Client: What is the target, and where does the binder sit?

Consultant: It is a translation elongation factor EFTu/EF1A C-terminal domain-containing protein from the Chryseobacterium group. The binder, a nanobody, covers several strands and their neighbouring loops. Every structure and change in binding discussed here is predicted rather than measured.

Client: The target sequence is: MKQPSHFKALINYYSTEKGGLVSPISTGFRAAFQFPFELQTYIGVHIFEEEDLIFPGDSATLDIALINADSFLDKLYTGMDFEISDNSGIIANGIITNVYS

The starting nanobody, numbered sequentially rather than by an antibody scheme, is: QVQLQESGGGLVQPGSSLRLSCAASGFTFERFRMHWVRQAPGKGPEWVSIITGFLGSTNYATSVKGRFSISRDNPSKTLYLQMNSLRPEDSAVYYCARDQISVDLDIDRVTVTLYRGQGTQVTVSS

Predicted starting complex, target first:
């Protein structure tokens, strides 16, 4: 059963040579989401078509489900920017285009 | 080795301005969110401001909003805090800090701590 999405975003992934993604990602990819006004960081699950891949350096519009973020969900809004990180630092940036209720 | 070196503190009178600087080395500066945190004597740390690494978006604690301005220069690996209209309650040691993220996907847990420098003293008194 599909995990409910919390928002849709346009996301720009750093290329490999700029230290971003090192390989393509598929739906279900998980990474840390950081929002400018929120010190708490959340794991977000990338949700898009199963046959599609997102390559290093791509821009894509896709759905995100945040994990353990119930107390934060009411702070999401269209136009909100954010960054995506792993243990080595920021790998992407994005902007929310739609918030689901 | 991650190093953060703050400078620009001093003793000033109320209403004065100061500009703090933080020189960073040992990591890819632009890939990390940066913060200013302050700590007054006998008090716990107080978060002051954040700037994102890629987009440059900023936010501030309510106590400093409108008076302080955070900025960064990614080519020179330098973080700044412009402090205007200083008040005695702004007296503290000011620390530059970088996010330290630890992600454990086995339990869907992310922990964020701050790696901070040695600090620079700001004293506002008449």
């Amino acid at each position: 059963m599909k995990q409910p999405s919390h928002f849709k975003a346009l996301i720009n992934y750093y290329s490999t040579e700029k230290g971003g993604l090192v390989s393509p990602i598929s739906t279900g990819f998980r990474a840390a989401f950081q929002f400018p006004f929120e010190l708490q960081t959340y794991i977000g699950v990338h949700i898009f078509e199963e046959e599609d891949l997102i390559f290093p350096g791509d821009s894509a519009t896709l759905d995100i489900a945040l994990i353990n973020a119930d107390s934060f969900l009411d702070k999401l809004y269209t136009g909100m920017d954010f960054e995506i990180s792993d243990n080595s630092g920021i790998i992407a940036n994005g902007i929310i285009t739609n918030v689901y209720s | 080795q991650v190093q953060l070196q703050e400078s620009g503190g001093g003793l000033v009178q109320p209403g004065s301005s100061l500009r703090l600087s933080c020189a960073a080395s040992g990591f890819t500066f632009e890939r990390f969110r940066m913060h200013w945190v302050r700590q007054a004597p006998g008090k716990g740390p107080e978060w002051v401001s954040i700037i994102t690494g890629f987009l440059g978006s900023t936010n501030y604690a309510t106590s400093v909003k409108g008076r302080f301005s955070i900025s960064r220069d990614n080519p020179s690996k330098t973080l700044y805090l412009q402090m205007n209209s200083l008040r005695p309650e702004d007296s503290a040691v000011y620390y530059c800090a970088r996010d330290q993220i630890s992600v454990d996907l086995d339990i869907d847990r992310v922990t964020v701590t701050l790696y901070r420098g040695q600090g620079t003293q700001v004293t506002v008194s008449s």

How do they meet?

Consultant: The binder's CDR1 loop lies against target Y14, K18, G19, G89 and I90. CDR2 meets target P36, F37, D81 and E83, while CDR3 reaches target R30, Q34, I43 and N87. Each round is compared with the parent, the best design so far.

Client: Say whether L105P raises binding.

Consultant: It doesn't; predicted binding is flat. In CDR3, L105 rests against target R30 and I43, whereas proline keeps only R30. Elsewhere, binder L55 replaces G53 in hydrogen bonding to target E83, and binder R31 loses some contacts. The parent stays.

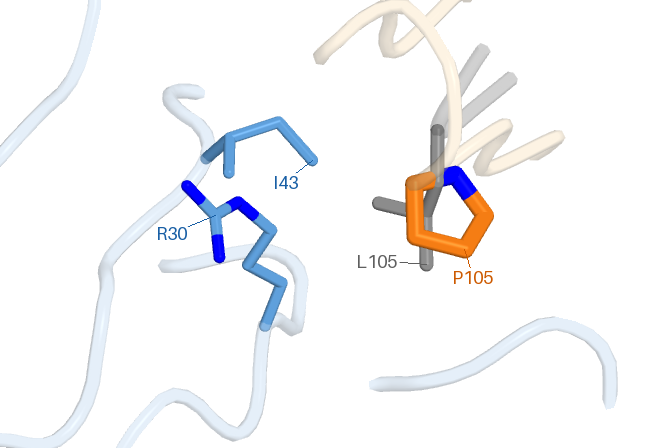
L105P beside target R30 and I43, with the old side chain gray, the new one orange and target residues blue. Only one of the repeated predictions is pictured each time, with dashes for its possible hydrogen bonds; some don't hold up in repeat predictions, and the text doesn't count them.

Client: With R33K, does the binder become less sticky toward the target?

Consultant: Yes, it is predicted to be less sticky. R33 in CDR1 lies against target Q34. The lysine variant cannot be placed reliably, so its contacts are unknown. Both residues are positive, which suggests that arginine's reach or flat, hydrogen-bonding tip matters beyond charge. Arginine is retained.

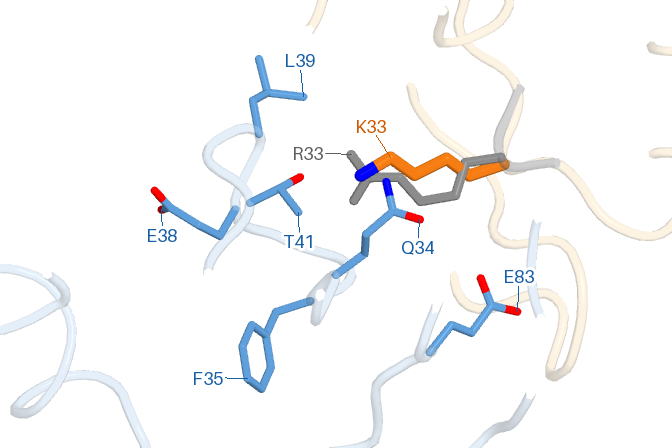
R33K laid onto the parent's pose, near target Q34, E38, L39 and E83.

Client: Suppose the binder carries E30S. Gain, loss, or no real change?

Consultant: No real change in the prediction. Binder E30, in CDR1, only grazes target I90, and serine makes no lasting contact. There seems to be little to lose, and the parent stands.

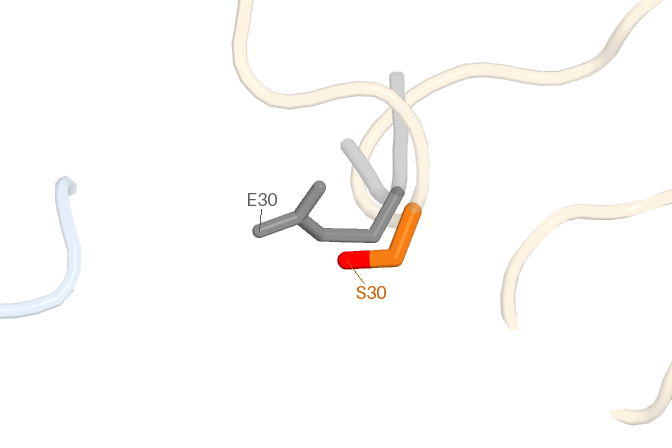
E30S, with no target residue close enough to be drawn.

Client: Choose one label for T52S: beneficial, detrimental, or neutral.

Consultant: Beneficial, as modelled. T52 in CDR2 sits against target P36; serine, a methyl group smaller, gives that up and just brushes target E83. Binder R31 also loses contacts, so the contacts don't explain the gain, though a smaller residue may let the loop settle more comfortably. T52S enters the parent.

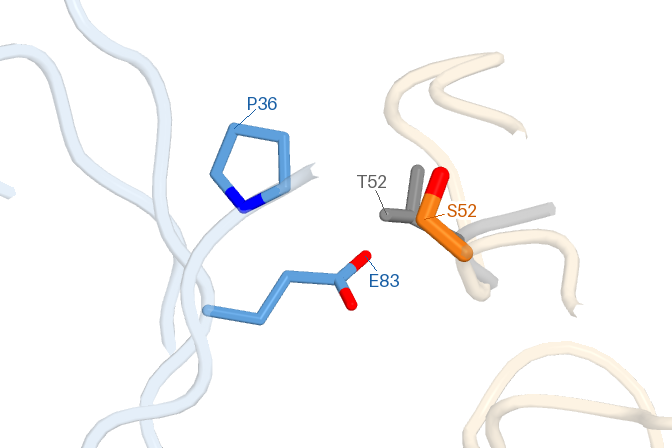
T52S with target P36 and E83.

Client: Assess whether R31N/S57G damages binding.

Consultant: It doesn't; computed binding is stable. In CDR1, asparagine loses arginine's packing against target Y14, K18 and I90, but hydrogen bonds to the backbones of K18 and I90. In CDR2, glycine loosens serine's contact with target P36. The separate effects are unresolved, and neither substitution is kept.

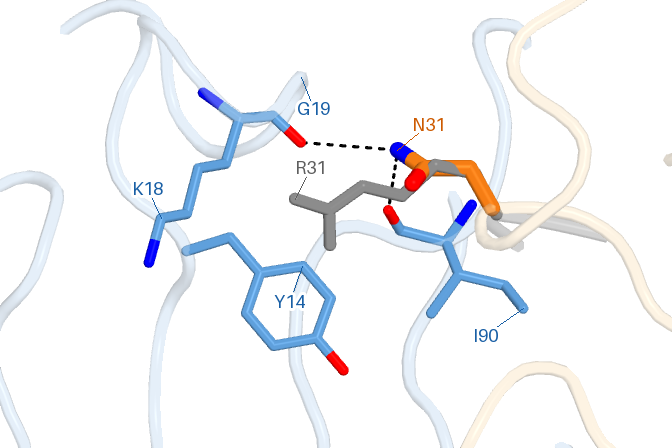
R31N with target Y14, K18, G19 and I90.

Client: Does S102T raise binding?

Consultant: It doesn't; binding is expected to stay level. This CDR3 residue only skims target N87, with or without threonine's extra methyl group. The parent keeps serine.

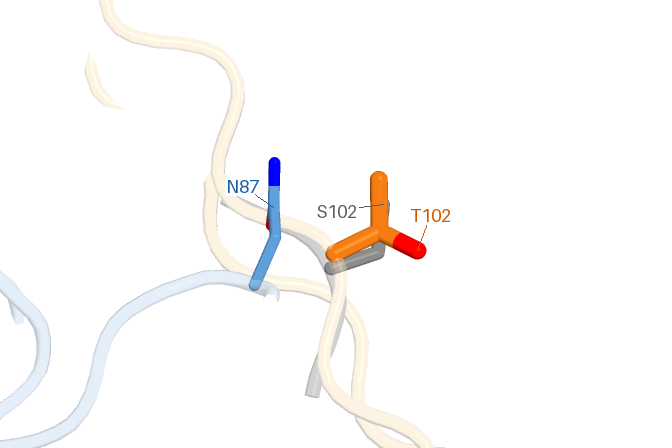
S102T beside target N87.

Client: Does I101L make the binder less sticky?

Consultant: No, it is modelled as about equally sticky. At this CDR3 position both isomers lightly touch target A32, Q34, S85, D86 and N87. Binder V103 gains packing against N87, without evident benefit, so isoleucine stays.

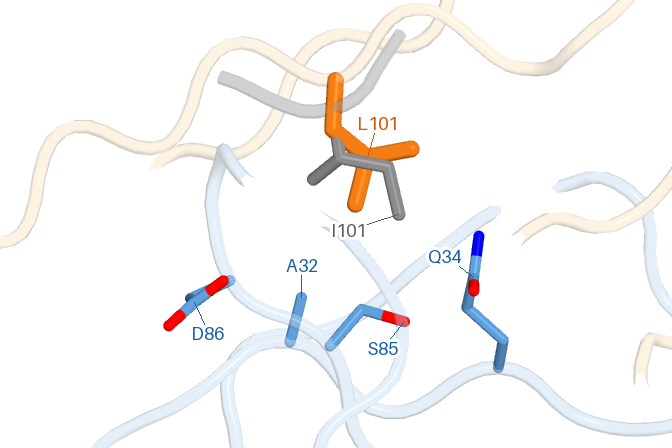
I101L among target A32, Q34, S85 and D86.

Client: Say R31G/I101V goes into the binder. Gain, loss, or no real change?

Consultant: No real change is predicted. Glycine removes arginine's side-chain contacts, leaving the bond between its backbone and that of target I90. Valine turns a light touch on target S85 into packing, and binder Q100 gains a hydrogen bond to the backbone of target N87. Gains may offset losses, and the parent is unchanged.

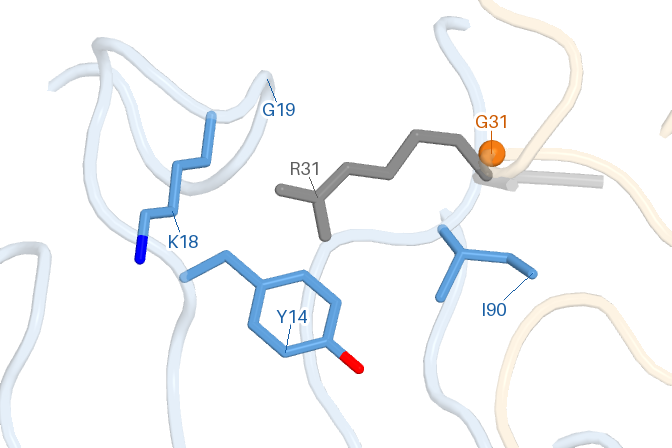
R31G with target Y14, K18, G19 and I90.

Client: Is I101W beneficial, detrimental, or neutral?

Consultant: Detrimental, with a large predicted loss. Isoleucine already skirts target A32, Q34 and the stretch from S85 to N87, while the tryptophan variant has no dependable placement. Since leucine and valine are tolerated, the likely trouble is too little room for the bulky rings. The substitution is dropped.

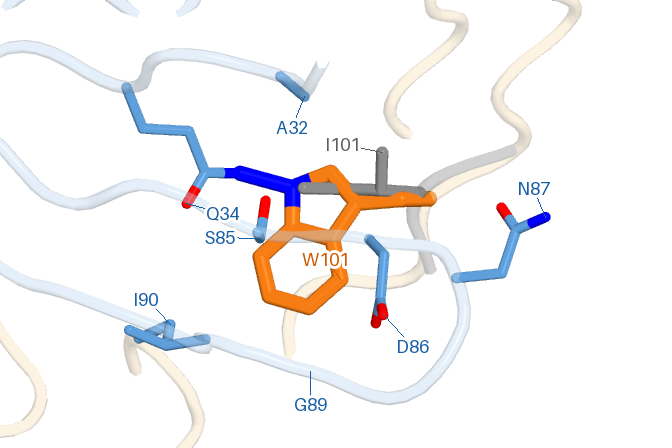
I101W among target A32, Q34, S85, D86, N87, G89 and I90.

Client: Assess whether D99E/V103L harms binding.

Consultant: It doesn't; predicted binding improves. Both sit in CDR3. E99 hydrogen bonds to target Q34, as aspartate does. L103 preserves valine's backbone bond to target N87 and adds packing against A31, A32, I43 and D86, while binder Q100 gains a bond to the N87 backbone. The longer leucine plausibly fills a largely hydrophobic patch, but neither substitution appears alone, so the credit belongs to the pair. Both join T52S in the parent.

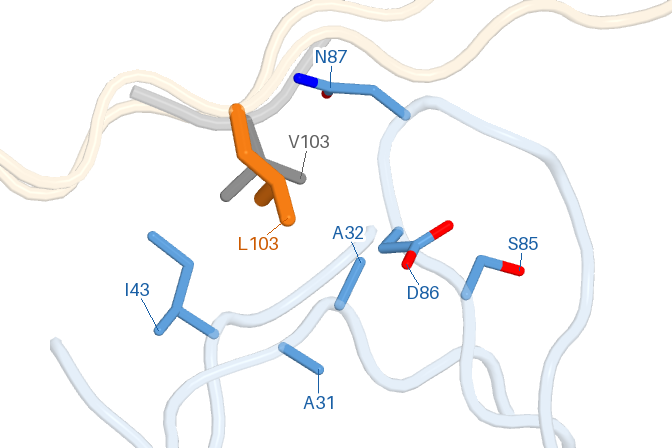
V103L with target A31, A32, I43, S85, D86 and N87.

Client: Say whether F54G raises binding.

Consultant: It does, by a large predicted margin. F54 in CDR2 leans on target Y14 and I90, and its backbone hydrogen bonds to target E83. Glycine retains only that bond, so the contacts don't account for the improvement. Perhaps the ring crowds the interface, or glycine permits a less strained turn. F54G is carried forward.

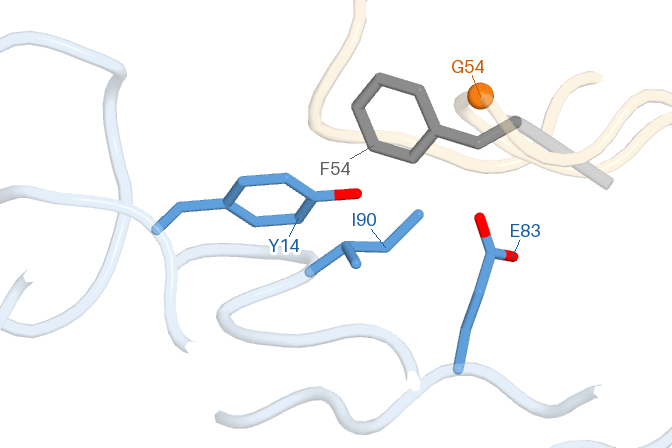
F54G with target Y14, E83 and I90.

Client: With F32Y/S102T, does the binder become less sticky?

Consultant: No, about equally sticky in the prediction. In CDR1, tyrosine preserves phenylalanine's packing against target S88 and G89 and adds a hydrogen bond to the S88 backbone. T102, like serine, hardly reaches target N87. The pair is not adopted.

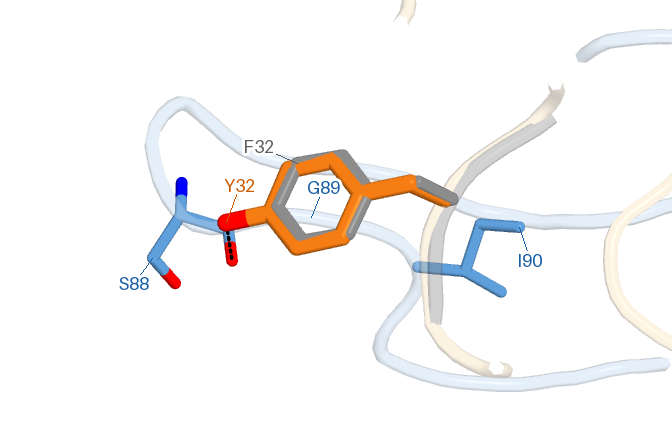
F32Y with target S88, G89 and I90.

Client: And F32Y alone: gain, loss, or no real change?

Consultant: No real change is computed. The same packing and added bond appear, while binder N59 loses its hydrogen bond to the backbone of target F37. A hydroxyl must give up water to bond with a partner, which may leave little net benefit. Phenylalanine stays.

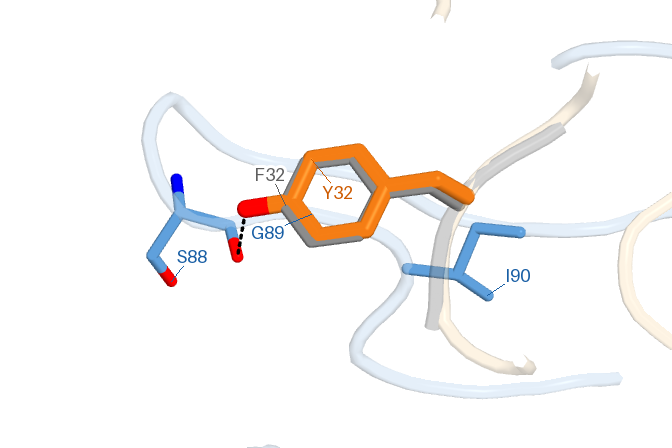
F32Y beside target S88, G89 and I90.

Client: Which label fits S57Y: beneficial, detrimental, or neutral?

Consultant: Neutral, as predicted. Tyrosine keeps serine's contact with target P36 and extends to D81, while binder N59 again loses its bond to target F37. With glycine also tolerated in an earlier pair, this CDR2 position seems permissive about size. The parent stands.

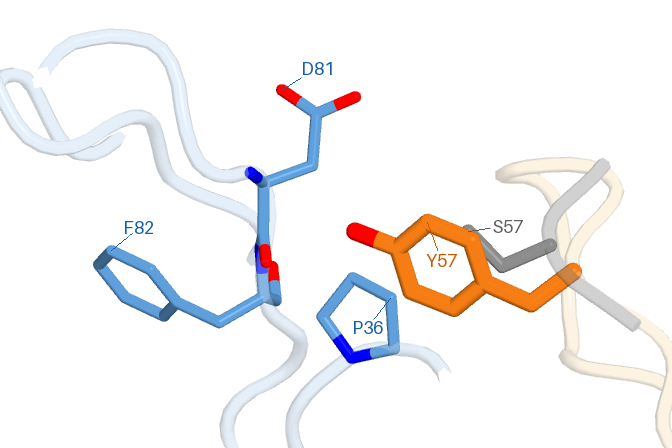
S57Y with target P36, D81 and F82.

Client: Does F32T damage binding to the target?

Consultant: It does; modelled binding suffers greatly. Phenylalanine covers target S88 and G89, but threonine holds no steady contact. Hydrogen bonds from binder R31, R33 and G53 to target I90, Q34 and E83, respectively, also disappear, and new contacts with target L39 don't compensate. Because tyrosine is tolerated, an aromatic ring probably braces CDR1 against this loop. F32 is retained.

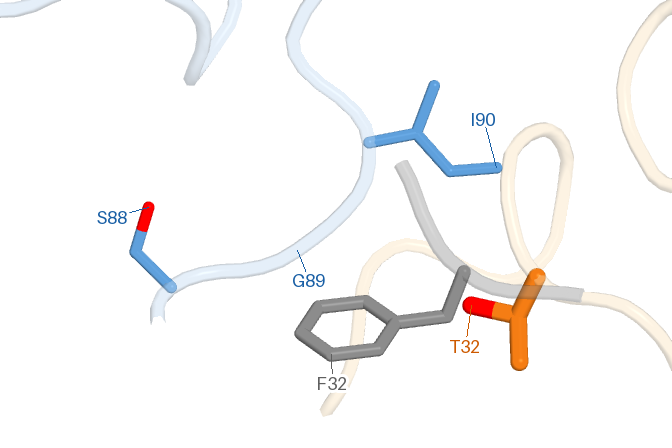
F32T with target S88, G89 and I90.

Client: Say whether R31A raises binding.

Consultant: It doesn't; it lowers predicted binding. Alanine keeps the backbone bond with target I90 but loses arginine's packing against Y14 and G19 and its bond to the K18 backbone. Binder R33 also loses its bond to target Q34. Side-chain loss alone is an incomplete explanation, since asparagine and glycine are tolerated in earlier rounds; their partner substitutions or different parent may matter. Arginine stays.

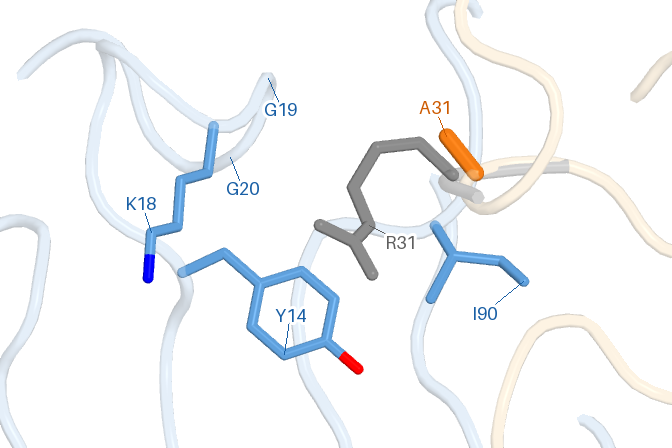
R31A with target Y14, K18, G19, G20 and I90.

Client: Is the binder less sticky with S52H?

Consultant: Yes, it is expected to be less sticky. Serine just brushes target E83, whereas histidine presses against it and forms a hydrogen bond. Meanwhile, binder N59 loses its bond to target F37, though that also happens in neutral rounds. With serine outperforming both threonine and histidine, bulk here may disturb how CDR2 sits. The parent keeps serine.

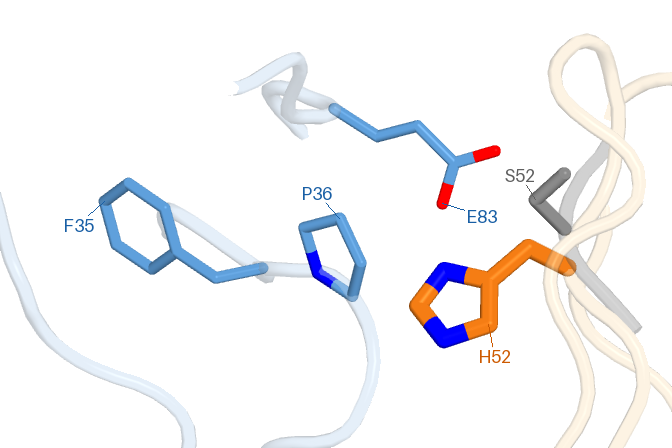
S52H with target F35, P36 and E83.

Client: Suppose we introduce S102L. Gain, loss, or no real change?

Consultant: No real change in computed binding. Leucine, like serine and threonine, makes only glancing contact with target N87, so its hydrophobic surface apparently finds nothing to cover. It is not kept.

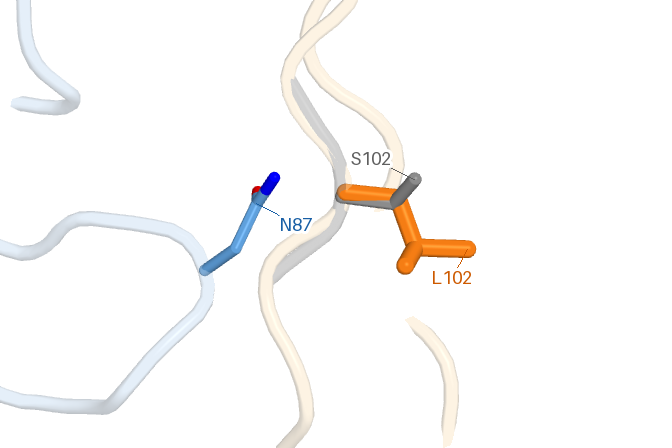
S102L beside target N87.

Client: Which design is best overall?

Consultant: The one carrying T52S/F54G/D99E/V103L, predicted to bind far better than the start, with a confidently modelled interface. Its sequence is: QVQLQESGGGLVQPGSSLRLSCAASGFTFERFRMHWVRQAPGKGPEWVSIISGGLGSTNYATSVKGRFSISRDNPSKTLYLQMNSLRPEDSAVYYCAREQISLDLDIDRVTVTLYRGQGTQVTVSS

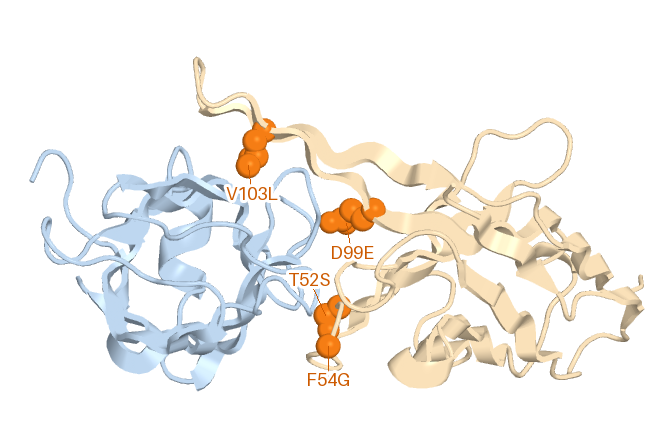
The whole final complex, with the target pale blue, the binder pale orange and the side chains that differ from the start as orange spheres.

Client: What does this target want from a binder?

Consultant: In CDR1, the predictions favor an aromatic ring at 32 against target S88 and G89, arginine at 33 against target Q34, and arginine over alanine at 31.

In CDR2, they favor serine at 52 and glycine at 54, with the backbone at 53 and 54 bonding to target E83. Binder L55 and framework W47 add packing, though neither is varied.

In CDR3, they favor E99 and L103 together, the first bonding to target Q34 and the second covering target A31, A32 and I43, with a moderately sized aliphatic residue at 101. Binder D108, also never varied, forms a salt bridge with target R30.

Binder positions 30, 57, 102 and 105 tolerate the substitutions tried without predicted gain. The predictions argue most strongly against tryptophan at 101 and threonine at 32, and also against lysine at 33 and histidine at 52. They do not consistently reward extra contacts: at 52 and 54, the smaller side chain is favored even though it touches less of the target.